A binder for this site has to satisfy two kinds of chemistry at once. Hydrophobic side chains from a helix and neighbouring strands need cover, while the glutamates and arginines around them need polar partners or access to water. The target is a DUF6894 domain-containing protein from Sphingomonas sp. Leaf357, and the binder is a nanobody.

Target sequence: MPRYFFNIHNDTLTQDYEGREFASLDAAREYAISETRILAAESVRELGHLILDHRIDILTTGHERVATIRFGDVIKIKPHEIGRKS

Starting nanobody: QVQLQESGGGLVQAGGSLRLSCAASGYTYIFAKMGWYRQAPGKEREFVAAIYNDGSTNYADSVKGRFTISRDNAKNTVYLQMNSLKPEDTAVYYCAASKYSLSPPGYWGQGTQVTVSS

Predicted structure:
Amino acid sequence: MPRYFFNIHNDTLTQDYEGREFASLDAAREYAISETRILAAESVRELGHLILDHRIDILTTGHERVATIRFGDVIKIKPHEIGRKS
Amino acid sequence: QVQLQESGGGLVQAGGSLRLSCAASGYTYIFAKMGWYRQAPGKEREFVAAIYNDGSTNYADSVKGRFTISRDNAKNTVYLQMNSLKPEDTAVYYCAASKYSLSPPGYWGQGTQVTVSS
């Protein structure tokens, strides 16, 4: 199974030197989406902010970036409904 | 106050087996990832194996097929069954835990020596 690496670009750069095997890029992408939402929730809880340009990059063993999951790609911000009937 | 305590290290002949254990205590949540790292003299610490909350596992290529990681979820204890041991497996083995799956380990054990003689 292919091995993918998940570099986190938030307030810092966290490089993934371990990697993890997935059956396909699609499976790796689904994992990254789930983890992105967890990291975004952590950012809100721990730091009080959500930065939509933070991201997880998915790389191959050859160090080629094959996908990017931005926080803004997987988290929807909905305005509150002031003065509107729901 | 999180403590990780390894046990099960020792001296074994090449081709032999050992089983390492790591007990976690002093915490109020379940780690998303627990695993094993090792460091041989003069080398950088390297990844060996990890187990995630969903029960999935991850192995370094050098140990795949020879080592098996498992976890007792009720006790937050992880085990590393090491079979077909080679002299190059000689190292200090560290248990590690991460609150989040993609975060670097935030907690480390003191390490247990594994020595494989030829």

Every structure and outcome here comes from a computed prediction, with nothing measured at the bench. Numbering runs sequentially along each chain, without an antibody scheme. All replacements are in the binder, and each trial is compared with the baseline, the best design so far.

What does S101K do in CDR3, where the serine hydrogen-bonds to target Y31? Predicted binding is stronger, and this becomes the baseline. The lysine lies against target Y31 and E35, though near the like-charged R20. Its long stem probably covers helix surface that serine cannot reach.

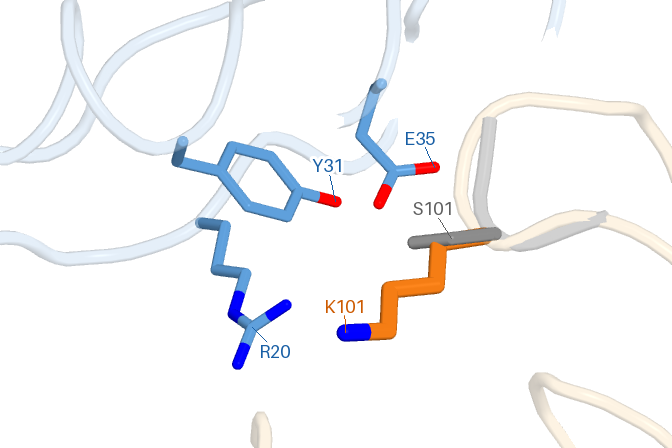
S101K beside target R20, Y31 and E35, with the old side chain gray, the new one orange and target residues blue. The close-ups each come from a single predicted structure, whose polar contacts are dashed; only those that persist from model to model count as bonds in the text.

How does CDR3 take Y100F+S103M, given that the tyrosine rests on target I38 and E42 and hydrogen-bonds to E42 and R45, while the serine has no lasting contact? The modelled interface improves, and both replacements are kept. F100 gives up the hydrogen bonds but adds target L39, and M103 reaches target I8. Binder K101 also gains a salt bridge to E35, and L102 touches I56. Broader hydrophobic cover is a likely reason, though neither replacement can claim it alone.

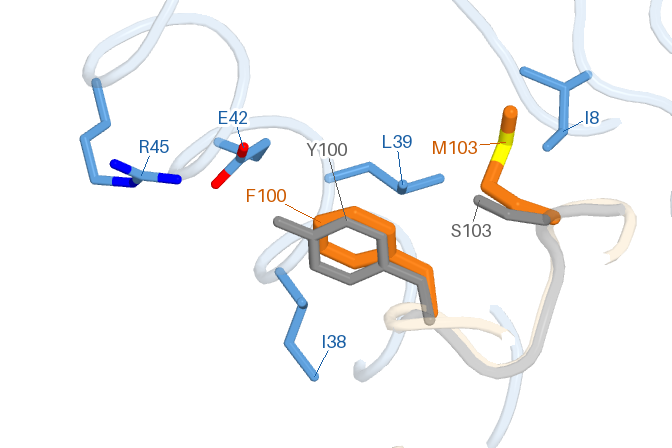
Y100F+S103M with target I8, I38, L39, E42 and R45.

What follows from Y59W+P104Y, when the CDR2 tyrosine bonds to target R3 through its backbone and the CDR3 proline sits on target T14? The variant is inferior by the score. W59 keeps the backbone bond, but Y104 only grazes T14, and binder K101 loses its bridge to E35. The proline may help hold the loop in shape.

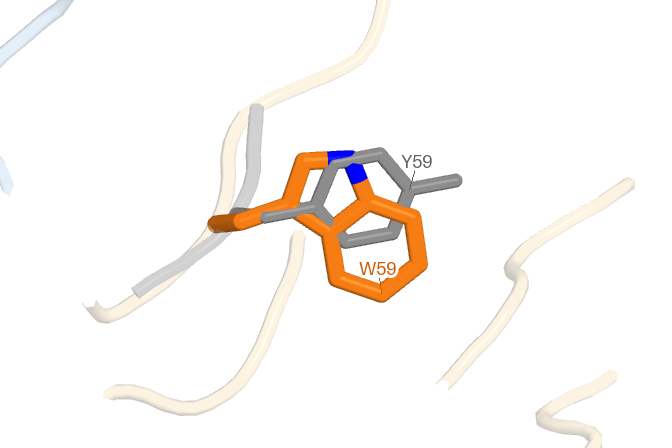
Y59W, with no target residue near enough to draw.

In D54S+F100H, the CDR2 aspartate hardly reaches target R20, whereas the phenylalanine covers target I38, L39 and E42; how does the pair fare? Predicted binding is weaker. H100 hydrogen-bonds to E42 but leaves the hydrophobic pair, S54 has no stable partner, and binder S56 loses its bond to R20. A polar ring seems a poor trade for that cover.

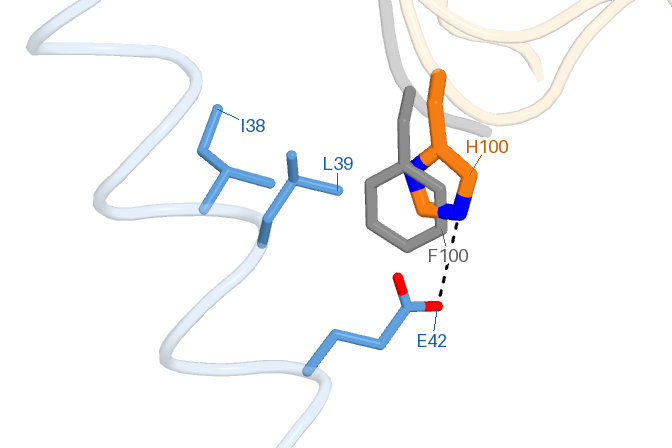
F100H with target I38, L39 and E42.

What about K33S+F100L, which replaces the same ring along with a CDR1 lysine salt-bridged to target E18? The modelled interface deteriorates sharply. S33 makes no lasting contact, and L100 touches only target E42. Both the lost charge pair and leucine's shorter reach could contribute.

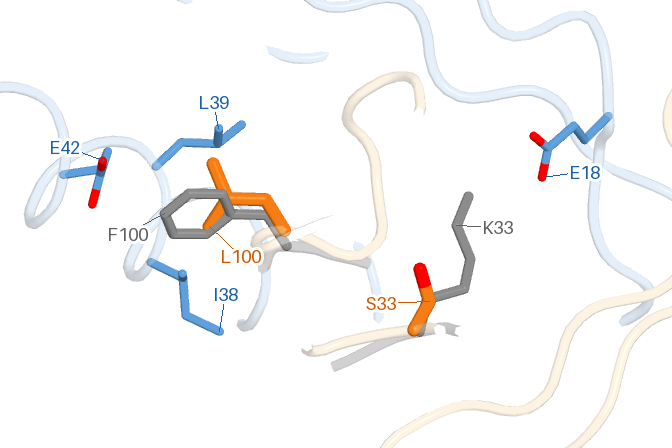
K33S+F100L with target E18, I38, L39 and E42.

How does K33R+K101V compare, changing the lysine paired with target E18 and the one that lies on target Y31 and bridges to E35? Predicted binding is much weaker. R33 still pairs with E18, and V101 still touches Y31 and E35, but without a salt bridge. That missing charge is the visible loss, although the bulkier arginine may cost something too.

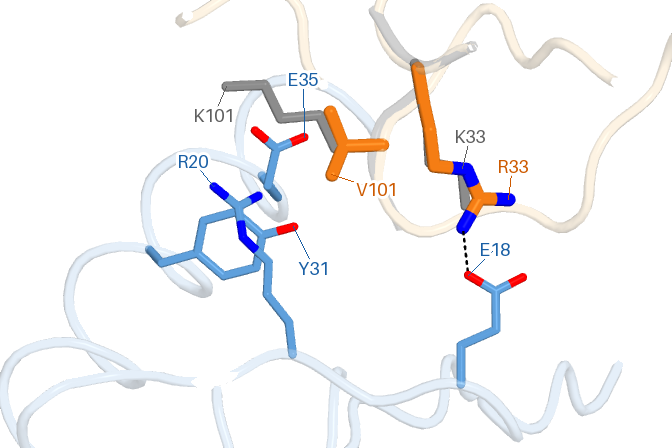
K33R+K101V with target E18, R20, Y31 and E35.

In CDR2, Y52 and N58 both lean on target R20, and N58 hydrogen-bonds to target R3 and the backbone of G19, so what does Y52D+N58K bring? It is far inferior by the score. The binder cannot be placed with confidence, leaving no new contacts to read. Plausibly, aspartate lacks the ring's broad face and lysine puts a positive charge between two arginines.

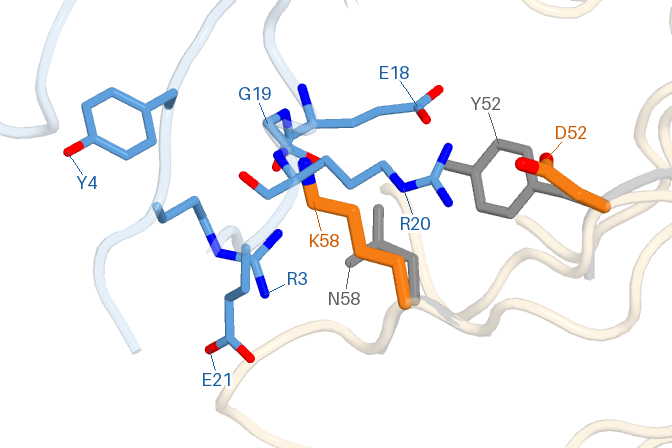
Y52D+N58K laid onto the baseline pose, with target R3, Y4, E18, G19, R20 and E21.

What happens with S56A+F100G, where the CDR2 serine hydrogen-bonds to target R20 and the ring lies over target I38, L39 and E42? The modelled interface deteriorates. A56 only brushes R20, and G100 holds nothing steadily. Binder N58 also stops resting on R20, and L102 leaves target I56. Trimming both side chains probably loosens both patches.

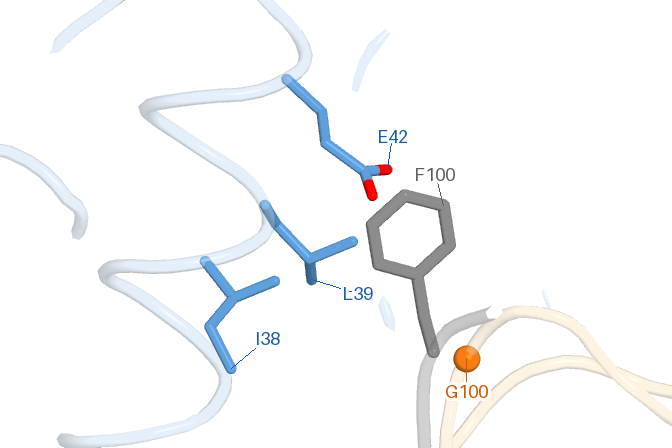
F100G with target I38, L39 and E42.

And Y59T+S98H, where the tyrosine meets target R3 through its backbone and the CDR3 serine has no regular partner? This variant is superior by the score and becomes the baseline. T59 keeps the backbone bond, H98 finds no partner either, and binder L102 shifts toward target I8 and away from I56. These contacts do not explain the gain.

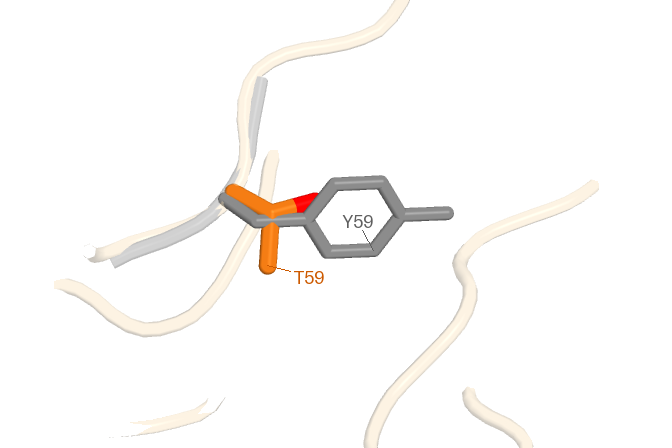
Y59T, with no target residue within drawing range.

Where does D54N+L102S lead, with the aspartate at the fringe of target R20 and the CDR3 leucine nestled among target F6, I8, Y31 and E35? Predicted binding is far weaker, and no reliable pose emerges. A small polar serine would leave this largely hydrophobic pocket unfilled, making it the likelier cause, though D54N is not tested separately.

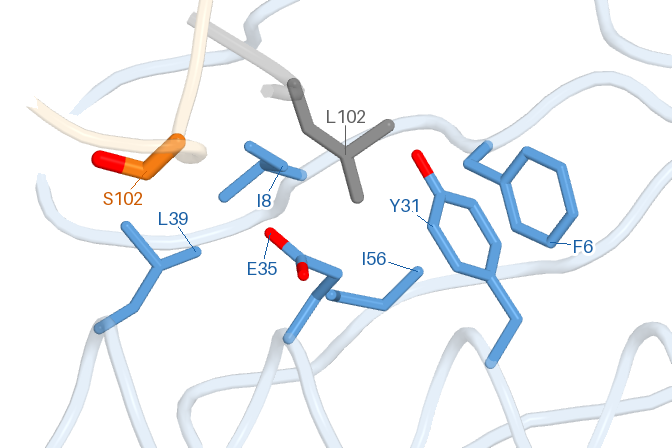
L102S laid onto the baseline pose, with target F6, I8, Y31, E35, L39 and I56.

What does K99D do to a CDR3 lysine that bridges to target E42 while sitting near target R45? The score is essentially unchanged, so the baseline stays. D99 has no persistent contact. Attraction to the glutamate and repulsion from the arginine may have roughly cancelled, so this salt bridge seems to be worth little.

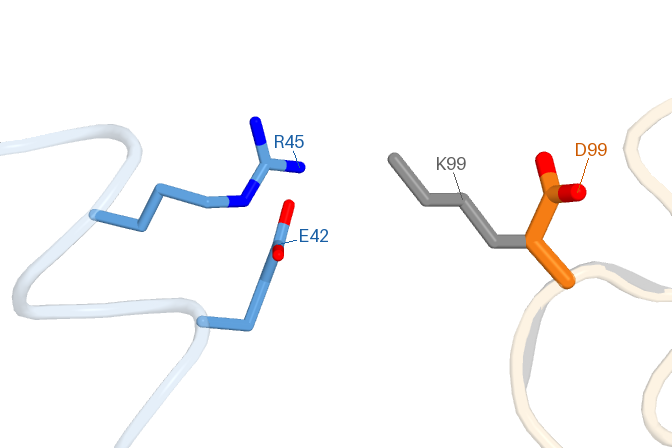
K99D with target E42 and R45.

How does K33R+K101S fare, again changing the lysines that bridge to target E18 and E35? Predicted binding is weaker. R33 keeps its bridge, and S101 hydrogen-bonds to target Y31 and E35. Binder M103 now touches target T14, but P104 leaves it, and binder Y37 no longer rests against E18. The setback fits the first trial's preference for lysine over serine, although arginine may also disturb the E18 site.

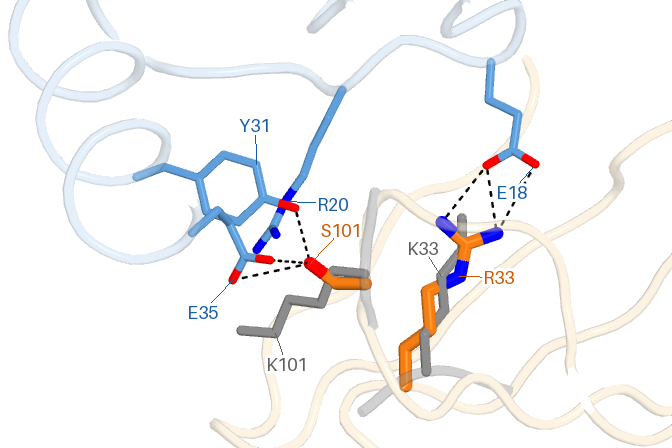
K33R+K101S with target E18, R20, Y31 and E35.

What if F100M puts a flexible chain where the ring covers target I38, L39 and E42? The modelled interface holds about level, and the baseline keeps phenylalanine. Methionine touches the same residues, suggesting that the position needs hydrophobic reach more than aromaticity.

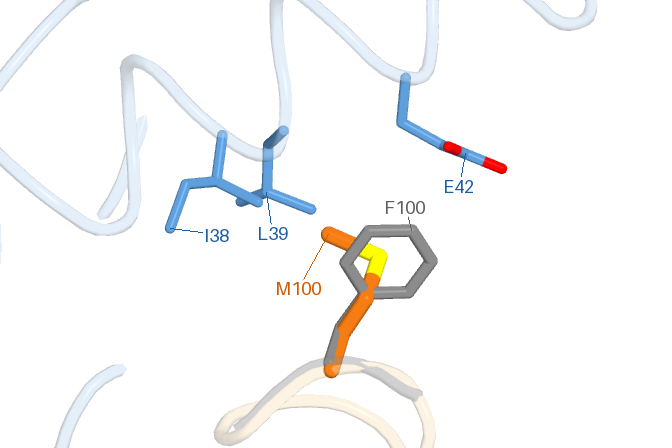
F100M with target I38, L39 and E42.

With the leucine set among target F6, I8, Y31 and E35 and the proline on target T14, what comes of L102Y+P104Q? The result is far inferior by the score, and the prediction settles on no trustworthy arrangement. Tyrosine may be too large and polar for the pocket, and losing proline may relax the loop.

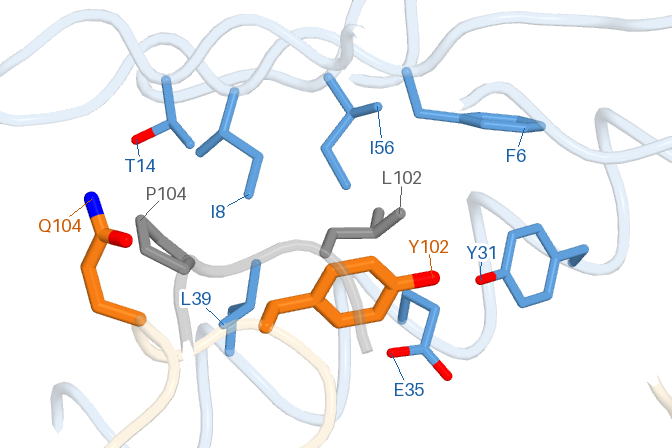
L102Y+P104Q laid onto the baseline pose, with target F6, I8, T14, Y31, E35, L39 and I56.

What is the effect of Y52L+K99F, replacing the ring against target R20 and the lysine beside target E42 and R45? Predicted binding is much weaker. L52 scarcely meets R20, and F99 finds no steady partner. Since K99D made little difference, suspicion falls on losing Y52, whose flat face suits arginine, though phenylalanine at 99 could carry its own penalty.

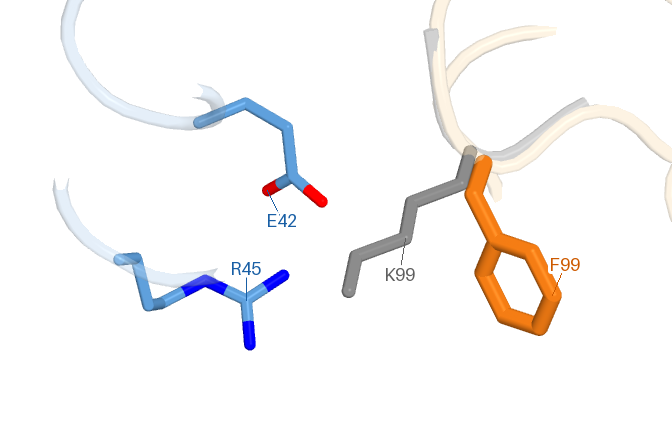
K99F with target E42 and R45.

How does the target receive F100Y+L102F, at the ring over its I38, L39 and E42 and the leucine among its F6, I8, Y31 and E35? The modelled interface deteriorates greatly. Y100 hydrogen-bonds to E42 but drops L39, while F102 keeps the leucine's partners and adds target I56. Touching more need not mean fitting better: the larger ring may crowd the pocket, though the tyrosine could share the blame.

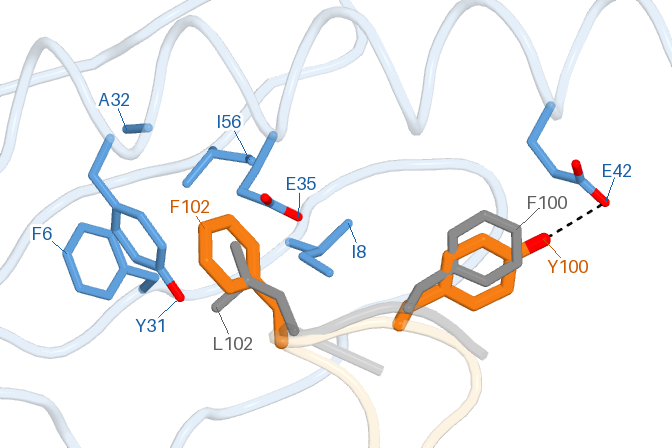
F100Y+L102F with target F6, I8, Y31, A32, E35, E42 and I56.

What does T59Y+K101V yield, when the threonine's backbone bonds to target R3 and the lysine lies on target Y31 and bridges to E35? It is inferior by the score. Y59 keeps the backbone bond and V101 still touches Y31 and E35, but the E35 bridge goes, as does the one from binder D61 to R3. Losing these charge pairs is a plausible cause, though the trial cannot divide the cost between the replacements.

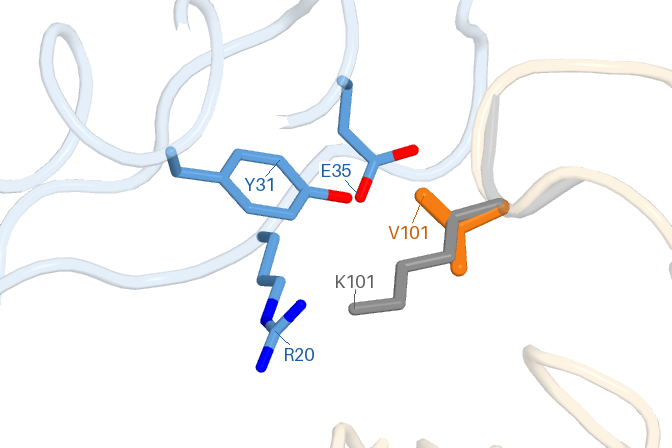
K101V with target R20, Y31 and E35.

The best design overall carries Y59T+S98H+Y100F+K101 in place of serine, together with S103M. Its predicted binding is far stronger than that of the starting nanobody, and its modelled interface is confident.

Final nanobody: QVQLQESGGGLVQAGGSLRLSCAASGYTYIFAKMGWYRQAPGKEREFVAAIYNDGSTNTADSVKGRFTISRDNAKNTVYLQMNSLKPEDTAVYYCAAHKFKLMPPGYWGQGTQVTVSS

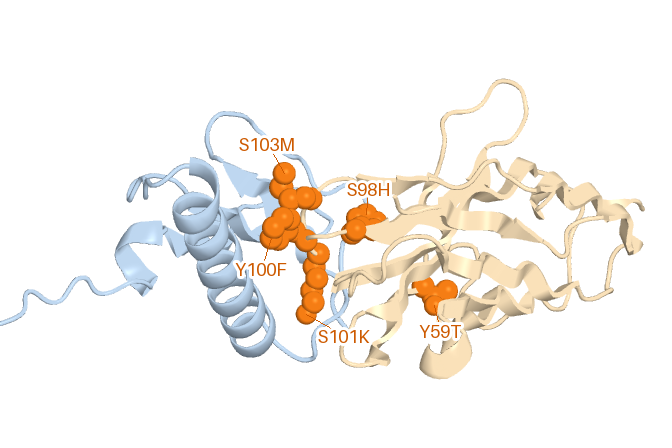
The final complex, with the target pale blue, the binder pale orange and side chains that differ from the start as orange spheres.

On the hydrophobic side of this target, the predictions favor a CDR3 with leucine at 102 among target F6, I8, Y31 and E35, and phenylalanine or methionine at 100 across target I38 and L39. Lysine at 101 has the most direct support, offering a stem for target Y31 and a charge for E35. Methionine at 103 and proline at 104 extend the cover to target I8 and T14.

On the charged side, they favor keeping binder K33 at target E18, with framework Y37 and F47 alongside, and the ring of Y52 and the small polar S56 and N58 around target R20, G19 and R3. Binder position 99 tolerates a charge reversal, while T59 and H98 help as a pair for reasons the contacts do not reveal. The changes to avoid, inferred mostly from paired replacements, are serine or an aromatic ring at 102, short or polar side chains at 100, and giving up the lysines at 33 and 101 or the tyrosine at 52.